Designing a nanobody against a DUF1902 protein

Our target is a DUF1902 domain-containing protein from the Burkholderia cepacia complex.

Here is its sequence: MGHDRASLVKVTIKREDGMLFAKSADLEGLFVCAATNEQLSKRLMQAIAKLASFTSGVEVRVDPVLEGGATASDRPIDKFIVHYAAA

And here is the starting nanobody, numbered sequentially along the chain: QVQLVETGGGLVQPGGSLRLSCAASGFTFSKSHMGWARQVPGKGLEWVSYIDIDGDPWYQDSVKGRFTISRDNAKSTVYLQMNSLKPEDTAVYYCATFRLDPYTKEPKISWGQGTQVTVSS

Modelled complex:
């Protein structure tokens, strides 16, 4: 069923005029902006959860994929695992 | 054509308040993030606040607790309530919209003309 289902969402991040923008080919319609990497990651998790839940019709949980250690604030997080609840 | 028109700027004494408004047209307002940036002449542009399509705000540290951003989707308008104003808040304030270009799918920032805020005794 969908209760054990998970998927990877990879985001593309661009900076323009001091603002970060994120979108994803894995999740159509995802578009997030933020002024800092920390805020970008927070807003990405919220937006991915909302859009994935709307699209799938079930509740989701989103976890970041942390690469390169615990101090990921130096780099934007660009990969997230989406866990879908059973319908 | 995207249009953003700021109003509500002016001269105010330290400790005073102003409310900026930005009337938007030419795009689907409810699907765009909105923001305010400011620029002191001869200095770089800095982001002050933005609000996403769901109404979730962000504030730079220097204005937290003093400024409040809000949006009214029915009126296609974003606001910045500025309280406890300080001389260092003096700047031209610009409204901005962040949207994906419907054809290229690339992020695009569109800017208003700006409104002057002067905080001085």
């Amino acid at each position: 069923m969908g209760h054990d289902r998970a998927s990877l969402v990879k985001v593309t991040i661009k900076r323009e005029d001091g603002m970060l923008f994120a979108k994803s080919a894995d999740l159509e319609g995802l578009f997030v902006c933020a002024a800092t990497n920390e805020q970008l990651s927070k807003r990405l998790m919220q937006a991915i959860a909302k859009l994935a839940s709307f699209t799938s019709g079930v509740e989701v949980r989103v976890d970041p994929v942390l690469e390169g250690g615990a101090t990921a604030s130096d780099r934007p997080i660009d990969k997230f695992i989406v866990h879908y609840a059973a319908a | 054509q995207v249009q953003l028109v700021e109003t509500g700027g002016g001269l105010v004494q330290p400790g005073g308040s102003l409310r900026l408004s930005c009337a938007a047209s030419g795009f689907t307002f409810s699907k765009s993030h909105m923001g305010w940036a400011r620029q002191v002449p001869g200095k770089g542009l800095e982001w002050v606040s933005y609000i996403d399509i769901d109404g979730d705000p962000w504030y730079q540290d220097s204005v937290k607790g003093r400024f409040t951003i809000s949006r009214d989707n029915a009126k296609s308008t974003v606001y910045l309530q500025m309280n406890s104003l300080k001389p260092e808040d003096t700047a031209v304030y610009y409204c901005a919209t962040f949207r994906l270009d419907p054809y290229t799918k690339e992020p695009k920032i569109s800017w208003g003309q700006g409104t002057q805020v002067t905080v001085s005794s």

Every structure and outcome that follows is a model's prediction, plausible but untested by experiment.

Our first candidate makes three swaps in CDR3: R99S, P102V and I109L. The predicted verdict is neutral for binding. Position 99 only grazes the target's F31 either way, and 102 has no steady partner. Leucine at 109 keeps the target's F21 and also reaches D17, but we stay with the starting design.

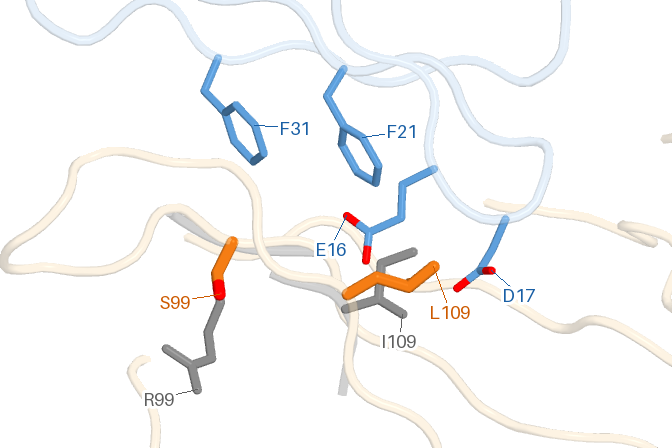
I109L and R99S, with old side chains in gray, new ones in orange, and target E16, D17, F21 and F31 in blue. These views use one predicted model apiece and draw its polar contacts as dashes; the text goes by what most predictions agree on, which may be fewer bonds.

Next comes F98A with I109L, and the model calls it an equivalent binder. Shrinking CDR3 position 98 gives up the target's M19 and C33, keeps F21 and picks up F31, while leucine again adds D17. Gains may offset losses here, and neither swap is kept.

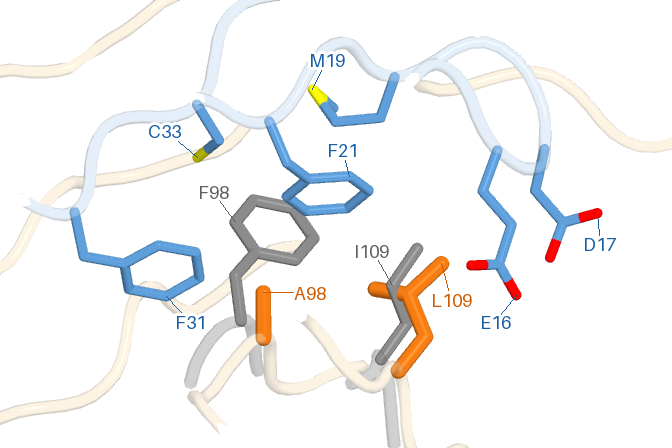
F98A and I109L beside target D17, M19, F21, F31 and C33.

As for R99I alone, the nanobody is expected to bind about as well as before. Isoleucine skims the target's F31 just as arginine does, suggesting that this positive charge contributes little. The starting design stands.

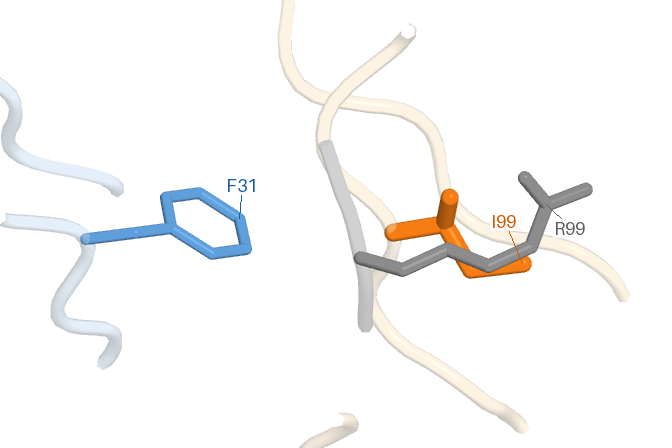
R99I beside target F31.

In this binder, P107F together with I109L boosts predicted binding. Proline at CDR3 position 107 touches the target's F21 and F31; phenylalanine keeps both and extends to the strand residues K14, A22 and K23. A broad ring suits such a surface, since lysines have long hydrocarbon stems. Leucine adds the target's E16 and D17, while the binder's E106 loses its salt bridge to K14. We carry both swaps forward.

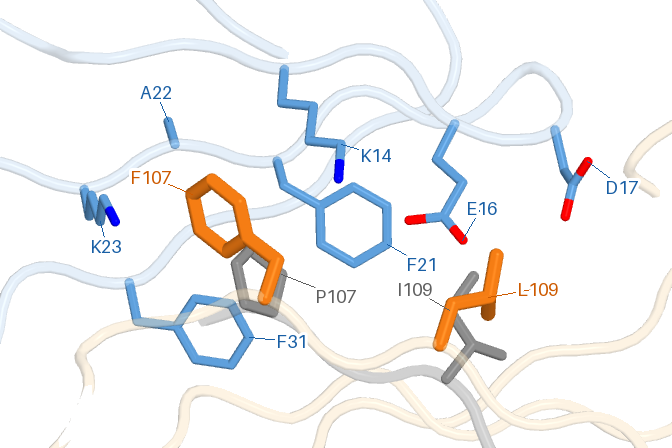
P107F and I109L among target K14, E16, D17, F21, K23 and F31.

Combining H33I, F98M and Y103S is predicted to enhance affinity over the best design so far. In CDR1, isoleucine gives up histidine's hydrogen bond to the target's F31 backbone but still rests against F31 and C33. Methionine at 98 keeps the target's M19, F21 and C33, position 103 in CDR3 stays unengaged, and the binder's Y50 leaves C33. The contacts don't explain the gain or single out a swap, and all three are kept.

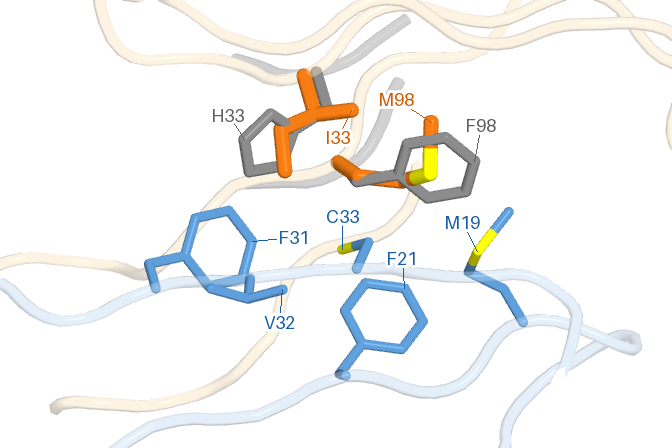
F98M and H33I near target M19, F21, F31, V32 and C33.

Now the change is L100N with K105R, both in CDR3, and the computed verdict is destabilizing for binding. Arginine preserves the backbone hydrogen bond to the target's K23. At 100, leucine touches the target's K23 and F31, whereas asparagine retains only F31, so lost nonpolar contact is a plausible cause. We discard the pair.

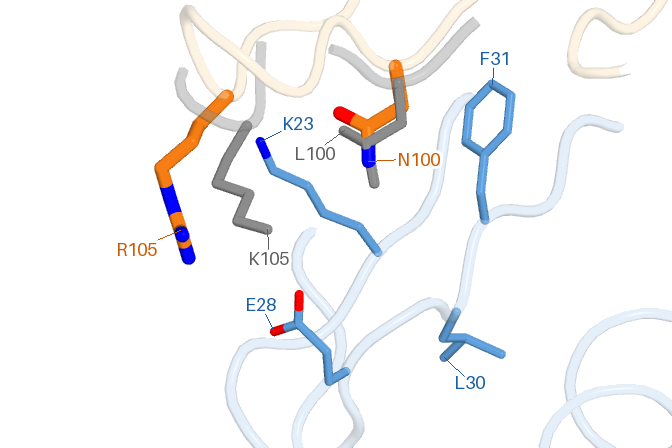
L100N and K105R beside target K23, E28, L30 and F31.

For the candidate carrying D52N, D54E and L109Y, the prediction is a severely impaired binder. Beforehand, the CDR2 aspartates D52 and D54 form salt bridges with R43 and K50 on the target's helix. The swaps neutralize one, lengthen the other and add bulk at 109. Any of these could hurt, but the model cannot place this candidate reliably, so we have no new contacts to inspect. None is kept.

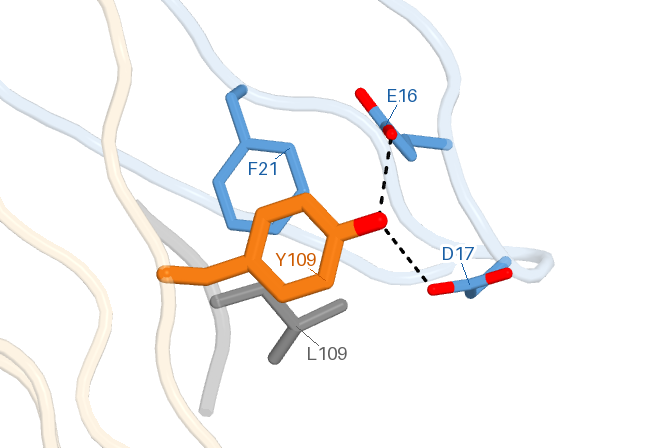
L109Y near target E16, D17 and F21.

As for R99S with F107P, the nanobody ends up binding far worse in the model. Proline retreats to the target's F21 and F31, surrendering K14, A22 and K23, and a salt bridge from the binder's E106 to K23 does not rescue it. Since position 99 has tolerated swaps, losing the ring is the likelier cause. We drop both.

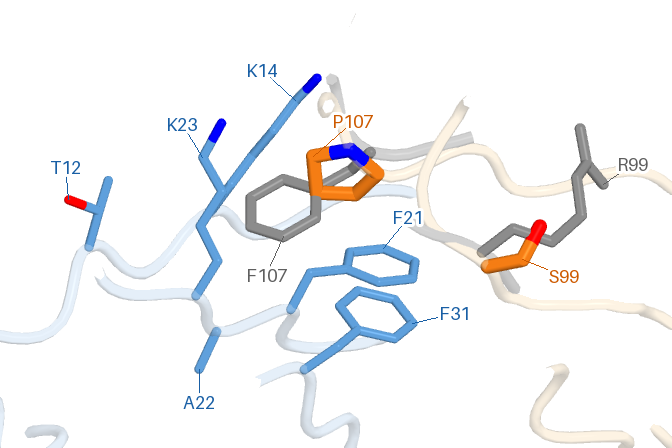
F107P and R99S with target K14, F21, A22, K23 and F31.

In this binder, L109R reduces predicted binding. Arginine gains a salt bridge to the target's E16 but loses leucine's packing against E16, D17 and F21. Other contacts shift too: the binder's Y50, for instance, loses its hydrogen bond to the target's A35 backbone. The charge pair apparently cannot pay for the disturbance, so leucine stays.

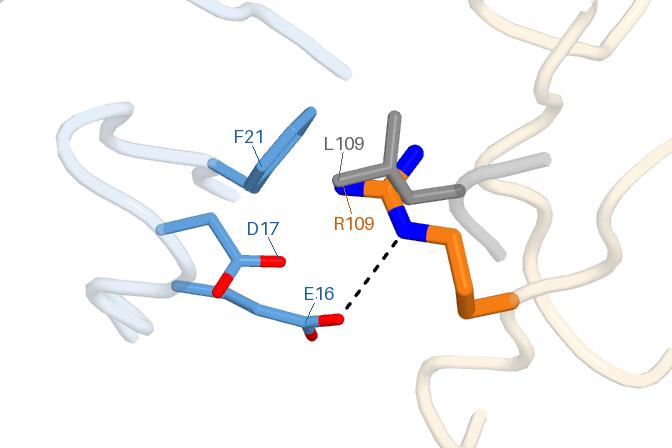
L109R beside target E16, D17 and F21.

Compared with the best design so far, Y50V, D52S and L100F together are predicted to cut affinity sharply. In CDR2, Y50 lies against the target's M19, A34, A35 and R43. Valine lacks its reach and hydroxyl, serine cannot replace D52's salt bridge, and phenylalanine may crowd position 100. Without a trustworthy pose we cannot divide the blame, and all three are dropped.

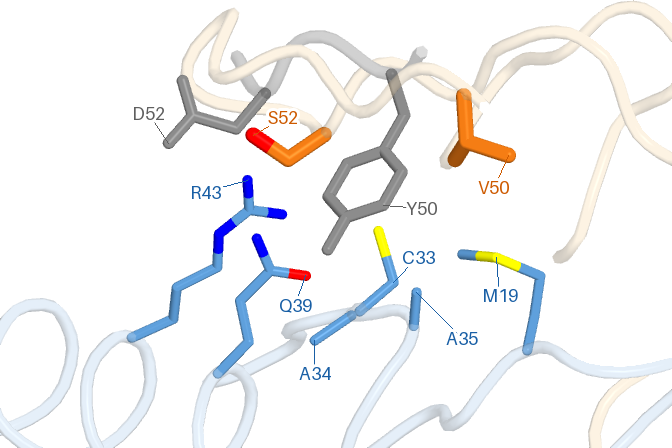
Y50V and D52S near target M19, A34, A35 and R43.

The next change is D52E with F107P. The predicted verdict is strongly destabilizing for binding, with no dependable placement on the target. Glutamate keeps the charge that pairs with the target's R43 but adds length, while proline again removes the ring. That removal might suffice, so we cannot judge glutamate separately. Neither goes forward.

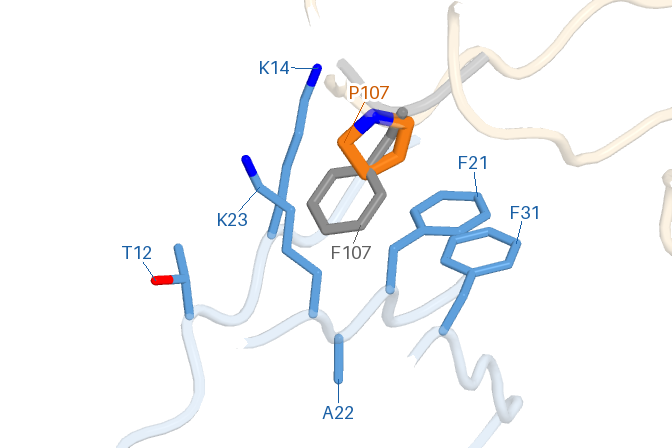
F107P among target K14, F21, A22, K23 and F31.

The candidate with Y50M and M98I is computed to be a greatly impaired binder, and its pose is uncertain. Methionine at 50 lacks tyrosine's ring and hydroxyl, and branched isoleucine at 98 may fit the target's M19, F21 and C33 less easily than a flexible chain. Either could matter, and we keep neither.

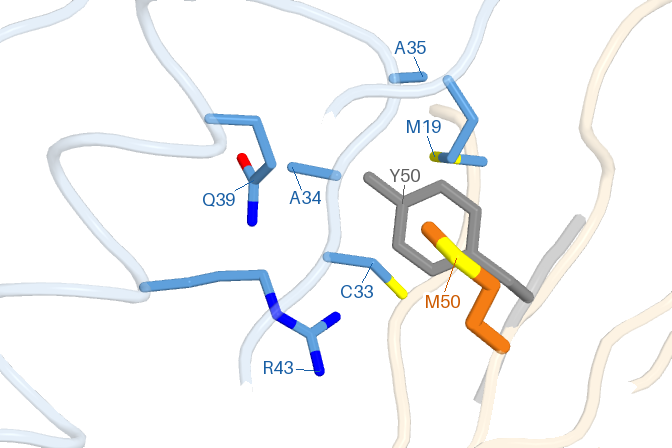
Y50M beside target M19, C33, A34, A35 and R43.

As for F107L alone, the nanobody is expected to bind far worse, and the model no longer settles on a pose. Here position 107 is isolated. Leucine is hydrophobic too, so covering the target's K14, F21, A22, K23 and F31 seems to require the ring's size and flatness. Phenylalanine stays.

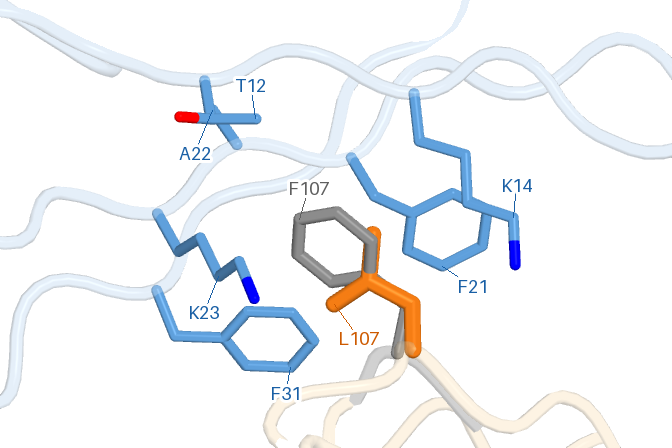
F107L with target K14, F21, A22, K23 and F31.

In this binder, the CDR2 swap I53E boosts modelled binding. Neither side chain makes a lasting contact with the target, and the binder's Y50 loses touch with the target's R43, so the contacts offer no explanation. Extra negative charge might suit a loop facing the target's R43 and K50, but that is conjecture. We carry I53E forward.

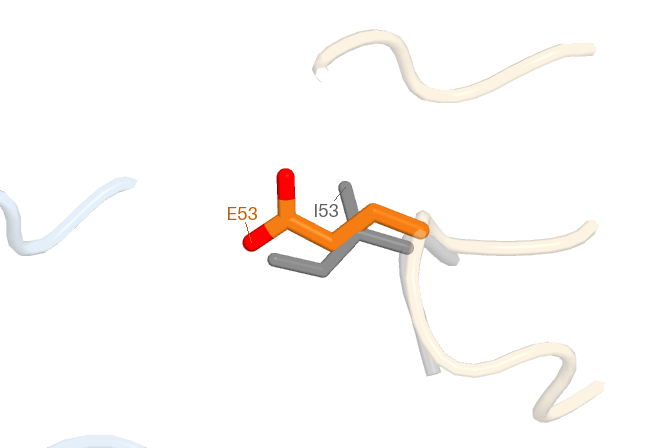
I53E, with no target residue near enough to draw.

The CDR2 pair D56K and W58N is predicted to reduce affinity greatly relative to the best design so far. Beforehand, D56 makes a backbone hydrogen bond to the target's R43, and W58 leans against the target's A35 and Q39. Lysine may repel R43, and asparagine offers much less surface than tryptophan, though no reliable pose confirms either idea. Both are discarded.

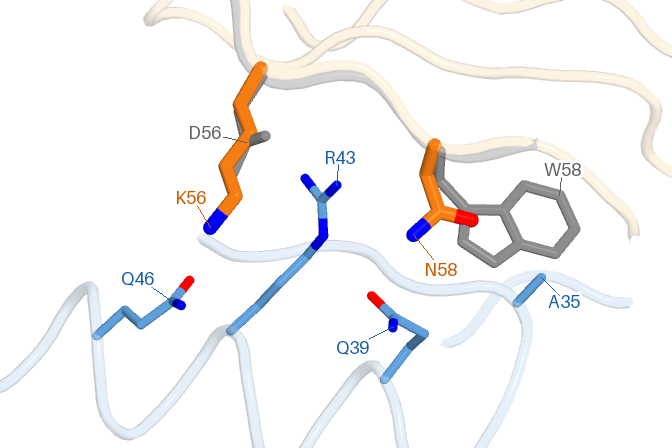
W58N and D56K, laid onto the earlier design's pose, beside target A35, Q39, R43 and Q46.

Now take Y50M with F107E. The computed verdict is strongly destabilizing for binding. Methionine still touches the target's M19, A34 and A35 but loses the hydrogen bond to A35. Glutamate keeps the target's F21, K23 and F31 and forms a salt bridge with K23, yet gives up K14 and A22, while the binder's L100 also loses K23. Again a new charge pair seems unable to cover the losses, and neither swap is kept.

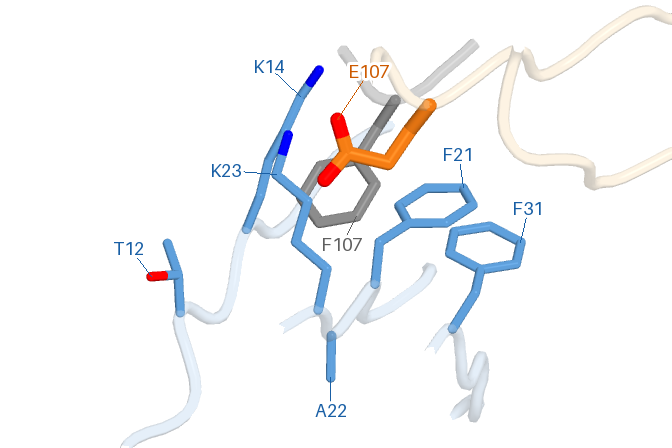
F107E among target K14, F21, A22, K23 and F31.

The best design overall therefore carries H33I, I53E, F98M, Y103S, P107F and I109L. It has a confidently modelled interface and is predicted to bind far better than the start.

Here is its sequence: QVQLVETGGGLVQPGGSLRLSCAASGFTFSKSIMGWARQVPGKGLEWVSYIDEDGDPWYQDSVKGRFTISRDNAKSTVYLQMNSLKPEDTAVYYCATMRLDPSTKEFKLSWGQGTQVTVSS

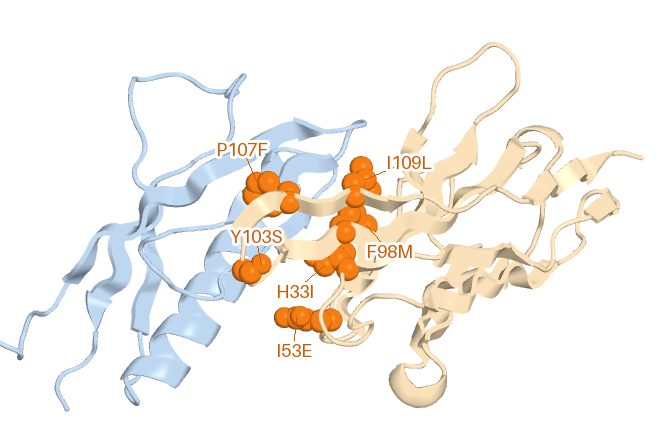
The whole final complex, with the target in pale blue, the binder in pale orange and the changed side chains as orange spheres.

So what does this target want? Around its F21 and F31, the predictions favor broad nonpolar coverage: above all an aromatic ring at binder position 107, accompanied by I33, M98, L100 and L109. Toward the target's helix, they favor an acidic CDR2, with D52 and D54 pairing with R43 and K50, and glutamate at 53 helping without steady contact. They also favor keeping the binder's aromatic Y50 and W58 against the target's A35, although positions 50, 52, 54 and 58 are only ever swapped alongside others.

Binder position 99 looks tolerant. What the predictions discourage is replacing the ring at 107, trading packing at 109 for a salt bridge and, less certainly, putting a small polar residue at 100 or stripping CDR2 of its acids and aromatic rings.